Engineer: The target is thymidine kinase, possibly one domain of it, with this sequence: MCEVFLYFYRHKRKITLTHFVMITIVTGEKDSGKSSYLQNWYTKSPEGCGILSQKVIRNDLVAGYDMLLLPSLVRVPLCRTSNYLNDLQTLDTTTQGRFTFSASTFQEAISQTMPLLLCADTFWLDEIGQLELNNQGYAPLLHFAMMQCCDLRLGVRLSLMPDIIECFDLHACQIIKLS
The starting binder is a 94-residue minibinder: MKEIAKIDVDISGKKDIVRVYEDKVIIYLSDGEVKGYPKKQAPEGFYMMLGIIFNAIFNGLEVTVRIRYDPNVPNKDLDLFIEILKYANERLKQ

Computed backbone of the complex, before any changes:
Amino acid sequence: MCEVFLYFYRHKRKITLTHFVMITIVTGEKDSGKSSYLQNWYTKSPEGCGILSQKVIRNDLVAGYDMLLLPSLVRVPLCRTSNYLNDLQTLDTTTQGRFTFSASTFQEAISQTMPLLLCADTFWLDEIGQLELNNQGYAPLLHFAMMQCCDLRLGVRLSLMPDIIECFDLHACQIIKLS
Amino acid sequence: MKEIAKIDVDISGKKDIVRVYEDKVIIYLSDGEVKGYPKKQAPEGFYMMLGIIFNAIFNGLEVTVRIRYDPNVPNKDLDLFIEILKYANERLKQ
Repeated sequence: MCEVFLYFYRHKRKITLTHFVMITIVTGEKDSGKSSYLQNWYTKSPEGCGILSQKVIRNDLVAGYDMLLLPSLVRVPLCRTSNYLNDLQTLDTTTQGRFTFSASTFQEAISQTMPLLLCADTFWLDEIGQLELNNQGYAPLLHFAMMQCCDLRLGVRLSLMPDIIECFDLHACQIIKLS
Repeated sequence: MKEIAKIDVDISGKKDIVRVYEDKVIIYLSDGEVKGYPKKQAPEGFYMMLGIIFNAIFNGLEVTVRIRYDPNVPNKDLDLFIEILKYANERLKQ
């Protein structure tokens, strides 16, 4: 029988990222092209791990989003509007605005991604929003990523950006604002 | 049937318990909720516990994690859980 005992207490001293680490926030209004920007960036620099977002269009309207898991490129349904909930194939859901999110898909995707952060040089996360401000969605993944010495490439809606920066202590970041 | 590991998580006096078996993981939350995960879904259970732990740490709560396990029964998901927690512990000391 082996035993591991760990004590955690976060001191007032904050985790300091090295000057070789770049935090980049891609931000803009709804439908400003944040997800396309991040996906094009990954295509040109396919490094590290993370979760990107892909828009789902049905009947010329946004029906929801899929996760794109990196680097595997596996695509899974993340959220849908009420007309397309059958895409989610789960009862464990949370509604935020006009979208209903799959909690089990969050858990599975994050469980596959968190181990990859142990060796990652770059971490991609699109999108950080109200769920994460409420300690839901991707919040645990982002907390762990902030402990790493890796570049962060984050998608954040413009209206939530001040709250997200404060909540996750992202003040020393580069901002790419899309119009 | 045979318990191969037990994880005790104490978050400011509230205890969560993870019991690991060869074929399943059962999580007992401090609010009385019990969640079962078949072997294929064990990573999801460990992720849920990591999420609870990291959210608590980030919010300034004291967290202790005690893991007792049989070293003769390999478990990849448990090993990864331990590795992630040890890494976080080292980073937070600095």
Where does the binder sit on the target?

Analyst: On two neighbouring surfaces. One is the target's first strand, Cys2 to Phe8, with Met1 and Tyr9 at its ends. The other is a helical surface that includes the target's Met114, Leu118, Pro140, His143, Phe144 and Met147. The binder lays its strand 5 beside the target's strand and sets its helices 1 and 2 against the rest. All of these structures and outcomes are computed, not measured, and any of them could be mistaken.

Engineer: The first mutation is K86P, in the binder's helix 2. Lys86 rests against the target's Val4 and Leu6. Does K86P make the binder bind the target better?

Analyst: No, it is predicted to bind much worse, so the template stays as it is. The model cannot place the variant reliably, so there are no new contacts to read. The likely reason is that proline fits badly inside a helix: it cannot supply the usual backbone hydrogen bond, and its ring restricts the chain.

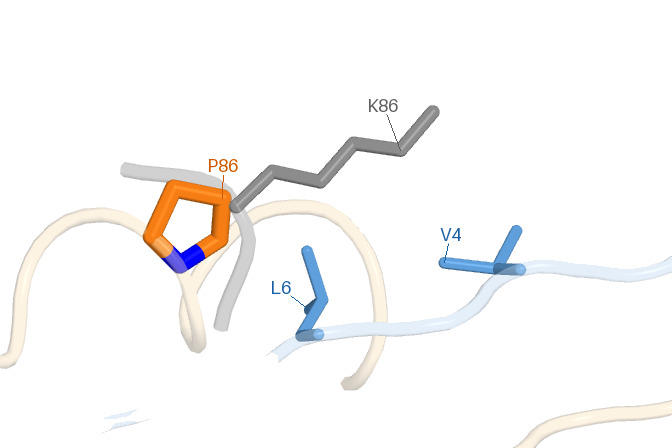
Close-up of K86P laid onto the template's pose, with the old side chain gray, the new one orange and the target's Val4 and Leu6 blue. These views use one predicted model apiece and draw its polar contacts as dashes; some don't hold up in repeat predictions, and the text doesn't count them.

Engineer: Next, four mutations together: F58M, I67L, P71V and L85F. In the template, Phe58 on helix 1 lies against the target's Arg10 and His143. Ile67 on strand 5 pairs backbone to backbone with the target's Val4. Pro71, in a loop, touches the target's Met1 and Cys2, and Leu85 on helix 2 sits against the target's Phe8. Does the set strengthen or weaken the complex?

Analyst: It weakens it, by a large predicted margin, and the template is unchanged. No trustworthy placement comes out of the model. All four swaps trade one hydrophobic residue for another of a different shape, which may upset the fit, but nothing here shows which of them does the harm.

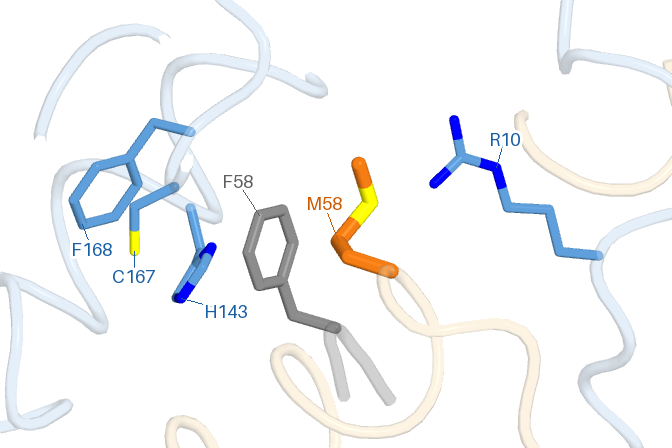
Close-up of F58M, with the target's Arg10, His143, Cys167 and Phe168.

Engineer: Another set of four: P43L, E44I, F54W and T64D. On helix 1, Pro43 only grazes the target's Ser111, Glu44 sits close to the target's Glu108, a like charge, and Phe54 fills in against the target's Phe144 and Met147. On strand 5, Thr64 touches the target's Phe5. Rank the variant against the template: which binds more strongly?

Analyst: The template, by a wide predicted margin, so it is kept. Again the variant has no dependable pose. T64D would put a negative charge beside the target's greasy Phe5, which is a plausible problem, but the four changes cannot be separated.

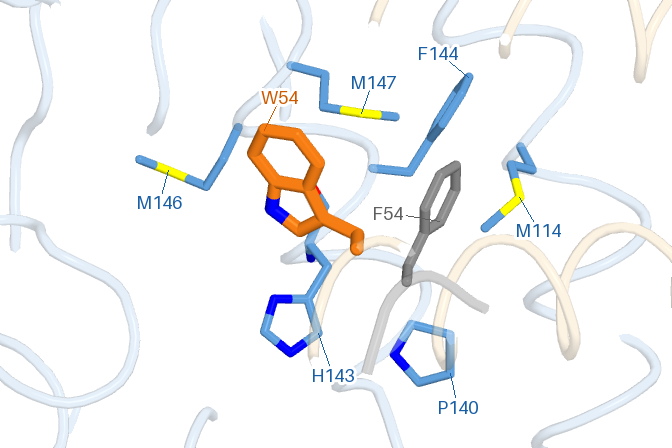
Close-up of F54W, with the target's Met114, Pro140, His143, Phe144, Met146 and Met147.

Engineer: G51F, on helix 1. Gly51 has no side chain and only skims the target's Pro140. Does filling that spot make the binder bind better?

Analyst: No, the prediction is that it binds worse, and the template stands. Phe51 does find partners in the target's His143, Phe144 and Met147. But the whole pose shifts: the binder's Phe54 loses the target's Met147, and its Tyr47 loses the target's Met114. Phenylalanine is probably too bulky here and pushes its neighbours out of place.

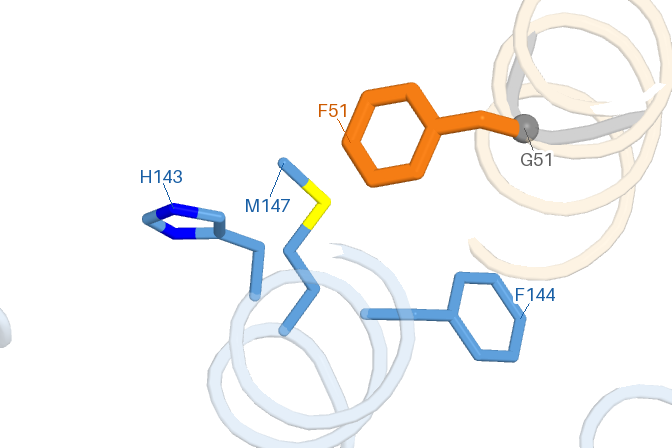
Close-up of G51F, the old binder laid onto the new pose, with the target's His143, Phe144 and Met147.

Engineer: F54H, also on helix 1. Phe54 sits against the target's Phe144 and Met147. Does the mutation strengthen or weaken the complex?

Analyst: It weakens it, and the predicted loss is large. The template remains. The variant's pose is too uncertain to give contacts. Histidine is still aromatic, but it is smaller and more polar than phenylalanine, so it is probably a poorer match for these two hydrophobic residues.

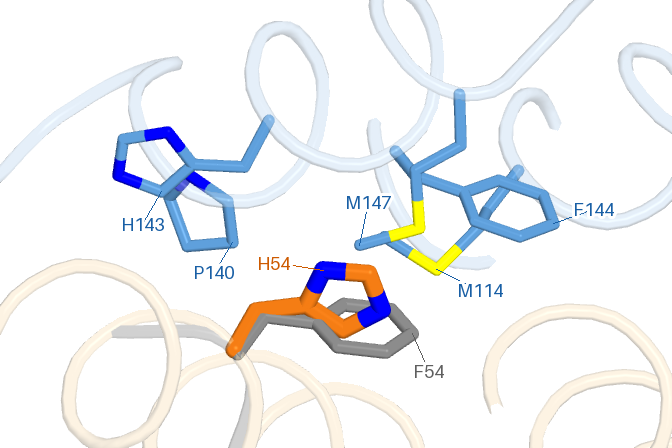
Close-up of F54H laid onto the template's pose, with the target's Met114, Pro140, His143, Phe144 and Met147.

Engineer: P43H, near the start of helix 1. Pro43 has only slight contact with the target's Ser111. Which ranks higher, the variant or the template?

Analyst: The template is predicted to bind more strongly, so it is kept. His43 gains a hydrogen bond to the target's Glu108, while the binder's Tyr47 loses its contact with the target's Met114. That lost hydrophobic contact may cost more than the new polar one brings, though the contacts don't settle it.

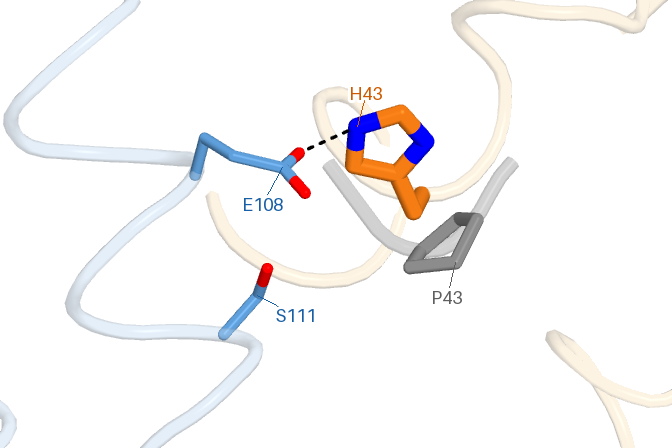
Close-up of P43H, with the target's Glu108 and Ser111.

Engineer: N55K, on helix 1. The side chain of Asn55 hydrogen-bonds to the backbone of the target's Asn135 and rests against that residue. Does lysine bind better?

Analyst: No, it is predicted to bind worse, and the template doesn't change. Lys55 turns up against the target's His143 instead, and the hydrogen bond to Asn135 is gone. Losing that bond is the likeliest reason. A new contact between the binder's Leu92 and the target's Phe8 evidently doesn't make up for it.

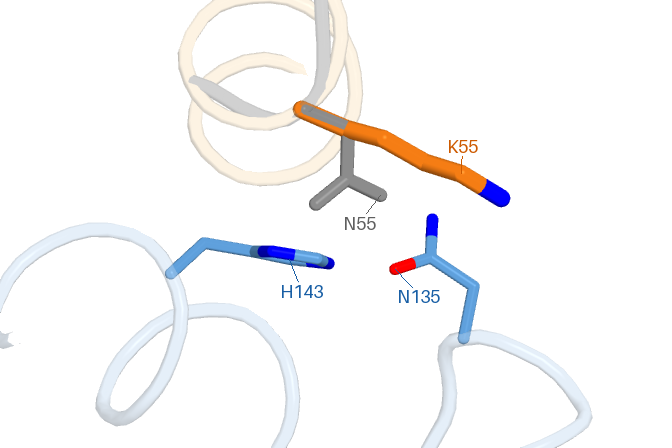
Close-up of N55K, the old binder laid onto the new pose, with the target's Asn135 and His143.

Engineer: F58M by itself. Phe58 lies against the target's Arg10 and His143. Does this mutation strengthen or weaken the complex?

Analyst: It strengthens it, by a large predicted margin, and the variant becomes the template. Met58 keeps both contacts and adds the target's Met147. Elsewhere, the backbone of the binder's Pro43 now hydrogen-bonds to the target's Gln107, and Leu92 reaches the target's Phe8. Methionine's slim, flexible chain probably fits beside Met147 more easily than a rigid ring. The earlier set that included F58M therefore more likely failed through its other changes, or through the combination.

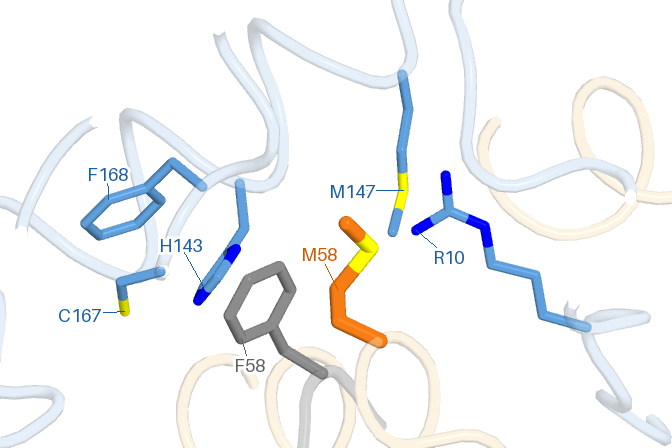
Close-up of F58M, with the target's Arg10, His143, Met147, Cys167 and Phe168.

Engineer: On that new template, A88S in helix 2. Ala88 has only marginal contact with the target's Phe8 and Met147. Rank the two: which binds more strongly?

Analyst: The variant is predicted to be stronger, a plain gain, so it becomes the template. Ser88 settles against the target's Met147, and the backbone of the binder's Met58 picks up a hydrogen bond to the target's Arg10. Serine is only slightly larger than alanine, so it probably adds contact without crowding the helix.

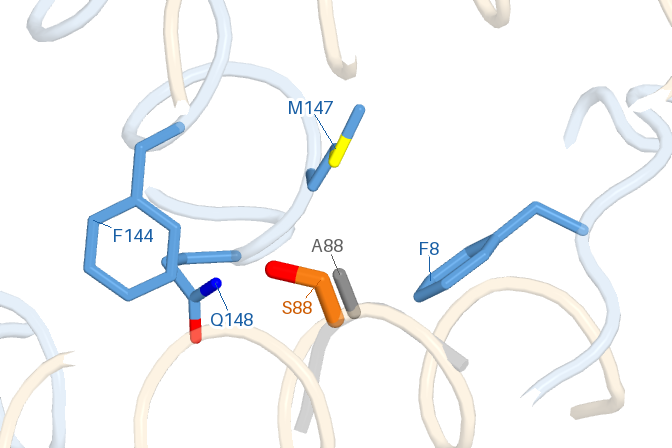
Close-up of A88S, with the target's Phe8, Phe144, Met147 and Gln148.

Engineer: Four at once: Y47W, V65L, I67Y and K93Q. On helix 1, Tyr47 touches the target's Ile110, Met114 and Pro140, and its side chain hydrogen-bonds to the backbone of the target's Gly137. On strand 5, Val65 pairs with the target's Leu6 through the backbone and also touches Phe8, while Ile67 pairs with Val4. On helix 2, the backbone of Lys93 hydrogen-bonds to the target's Lys14. Does the set bind better?

Analyst: No, it is predicted to bind far worse, and the template holds. The model gives no pose worth reading. Tryptophan cannot offer tyrosine's hydroxyl, so the bond to Gly137 may be lost, but with four changes that is only one candidate among several.

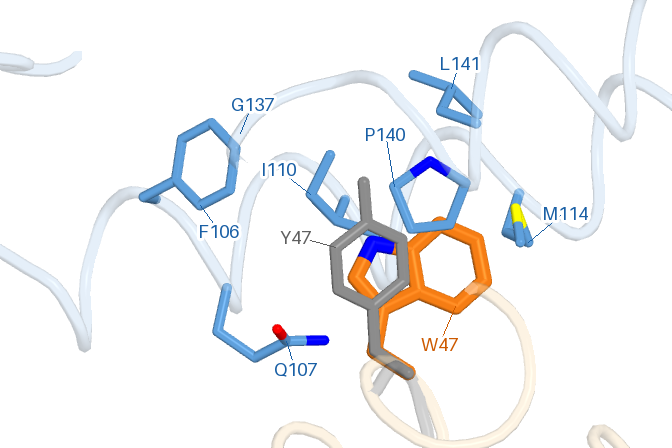
Close-up of Y47W laid onto the template's pose, with the target's Phe106, Gln107, Ile110, Met114, Gly137, Pro140 and Leu141.

Engineer: I57T, V65R, K86R and R91K together. Ile57 on helix 1 sits against the target's Phe8 and Met147. Val65 has the strand pairing with Leu6 and the contact with Phe8. On helix 2, Lys86 touches the target's Val4 and Leu6, and Arg91 covers the target's Met147. Does this set strengthen or weaken the complex?

Analyst: It weakens it, with a large predicted drop, so the template is unchanged. The placement is again unreliable. I57T and V65R both put more polar side chains where hydrophobic ones met the target, a reasonable suspicion, but the set cannot be split.

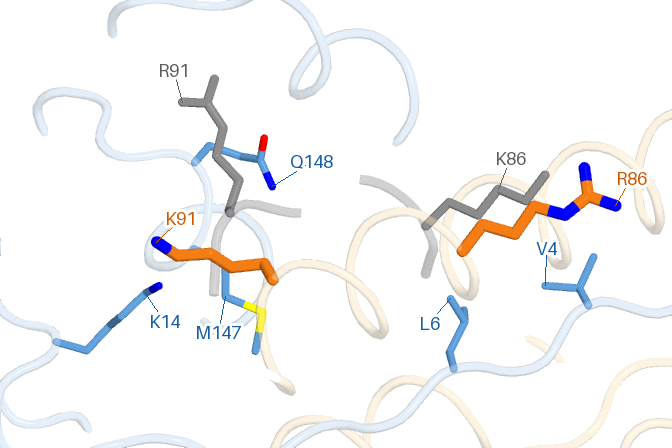
Close-up of R91K and K86R laid onto the template's pose, with the target's Val4, Leu6, Lys14, Met147 and Gln148.

Engineer: R68L, on strand 5. Arg68 rests against the target's Glu3. Which is stronger, the variant or the template?

Analyst: The template, by a large predicted margin, and it stays. The contacts don't explain why: Leu68 still touches Glu3 and adds the target's Met1, and the side chain of the binder's Arg91 even gains a hydrogen bond to the backbone of the target's Gln148.

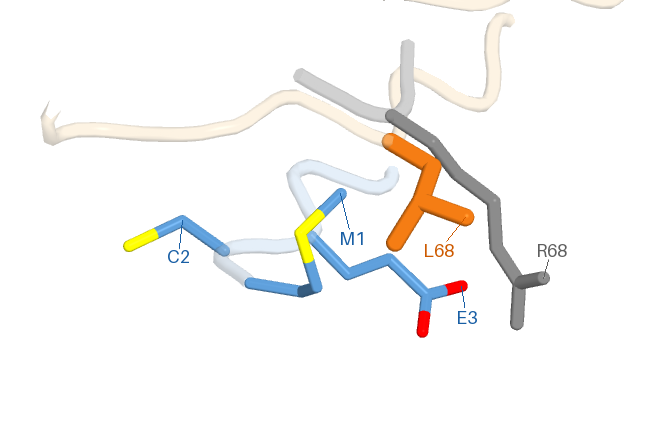
Close-up of R68L, with the target's Met1, Cys2 and Glu3.

Engineer: R66W, two residues earlier on the same strand. Arg66 forms a salt bridge with the target's Glu3 and also lies against Glu3 and Phe5. Does tryptophan make the binder bind better?

Analyst: No, it is predicted to bind much worse, and the template is kept. Trp66 still touches both residues and hydrogen-bonds to Glu3, but it is uncharged, so the salt bridge disappears. That is the likely main cost. On helix 1, Tyr47 also loses its bond to the target's Gly137, and Asn55 its contact with the target's Asn135.

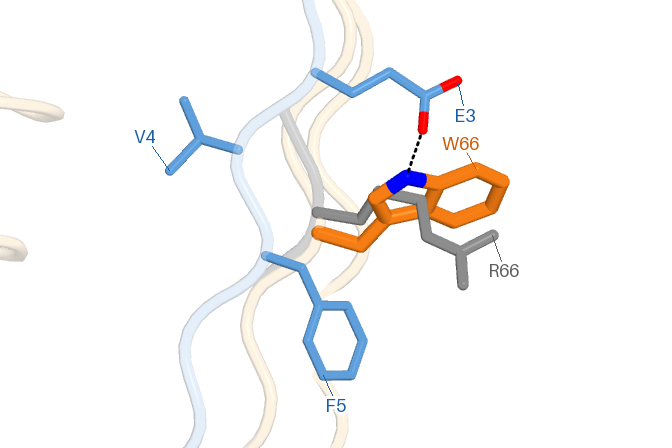
Close-up of R66W, with the target's Glu3, Val4 and Phe5.

Engineer: Y69M, at the end of strand 5. Tyr69 pairs with the target's Cys2 through the backbone, and its side chain rests there too. Does the mutation strengthen or weaken the complex?

Analyst: It weakens it, again by a large predicted margin, so the template remains. Met69 keeps both the pairing and the contact with Cys2, so the local picture doesn't account for the loss. The visible damage is on helix 1, where Tyr47 loses the target's Gly137 and Pro140 and Asn55 loses Asn135. How position 69 would cause that is unclear.

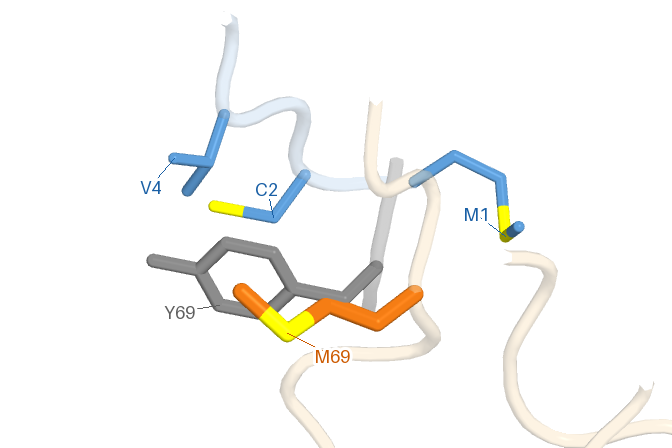
Close-up of Y69M, with the target's Met1, Cys2 and Val4.

Engineer: R91K alone, on helix 2. Arg91 lies against the target's Met147. Rank lysine against arginine: which binds more strongly?

Analyst: The template, with arginine, is predicted to be far stronger, so it stays. Lys91 makes only faint contact with the target's Met147 and Gln148. Both residues are positively charged, so charge isn't the difference; arginine's larger, flat end group probably covers Met147 better. Since this change is harmful alone, it may also have contributed to the failure of the earlier set that contained it.

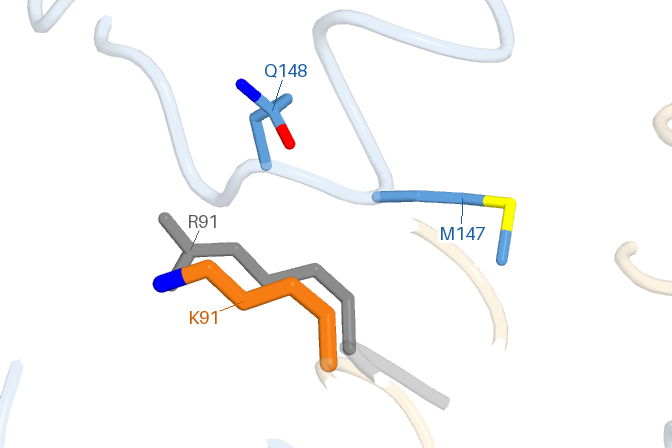
Close-up of R91K, with the target's Met147 and Gln148.

Engineer: G51A, R68W, I84Y and Y87K together. Gly51's backbone hydrogen-bonds to the target's Asn135, and Arg68 rests against Glu3. On helix 2, Ile84 touches the target's Met114 and Phe144. Tyr87 lies against the target's Leu118 and Gln148, and its side chain hydrogen-bonds to the backbone of Leu118. Does the set bind better?

Analyst: Yes, binding is predicted to go up, a plain gain, and the variant becomes the template. Ala51 keeps the backbone bond and adds the target's Pro140. Trp68 still sits against Glu3. Tyr84 now spans the target's Met114, Pro115, Leu118 and Phe144, while Lys87 keeps only Leu118. Tyr84's larger aromatic side chain is a likely contributor, but the four were never tested apart.

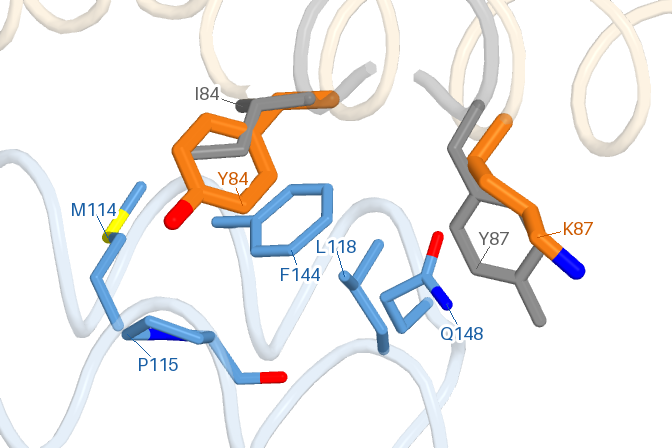
Close-up of I84Y and Y87K, with the target's Met114, Pro115, Leu118, Phe144 and Gln148.

Engineer: So which design is best overall?

Analyst: That last variant. It carries G51A, F58M, R68W, I84Y, Y87K and A88S, and it is predicted to bind far more strongly than the starting design, with a confidently modelled interface. Its sequence is: MKEIAKIDVDISGKKDIVRVYEDKVIIYLSDGEVKGYPKKQAPEGFYMMLAIIFNAIMNGLEVTVRIWYDPNVPNKDLDLFIEYLKKSNERLKQ

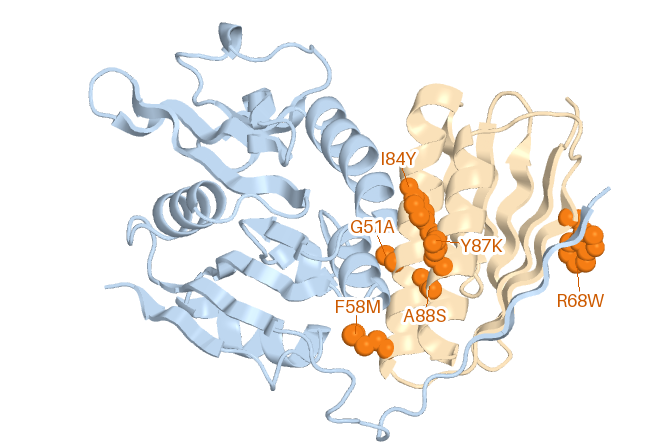
The whole final complex, target pale blue and binder pale orange, with the side chains that differ from the start as orange spheres.

Engineer: What does this target want from a binder?

Analyst: The predictions favor a strand that pairs with the target's Cys2 to Phe8, through binder positions 63, 65, 67 and 69. Along it, position 66 wants arginine, to pair with the target's Glu3, and position 69 wants tyrosine, for reasons the contacts leave open. Position 68 is less clear: leucine does badly alone, while tryptophan is tolerated within a successful group.

On helix 1, position 54 wants a phenylalanine against the target's Phe144 and Met147, position 55 an asparagine to bond with Asn135, and position 58 a methionine. Position 51 should stay small: phenylalanine hurts there, and alanine appears only in a group that gains. Tyrosine at 47 meets a hydrophobic patch around the target's Met114 and Pro140, although its replacement was tried only in a group.

On helix 2, position 91 wants arginine, since lysine's charge alone isn't enough, and position 88 accepts a small serine. A broad aromatic at 84 looks promising, but it shares its credit with three other changes.

What to avoid is proline within helix 2, bulk at position 51, and polar replacements where the binder meets the target's Phe144 and Met147. It also pays to test changes singly: F58M fails in one group, yet alone it gives a large predicted gain.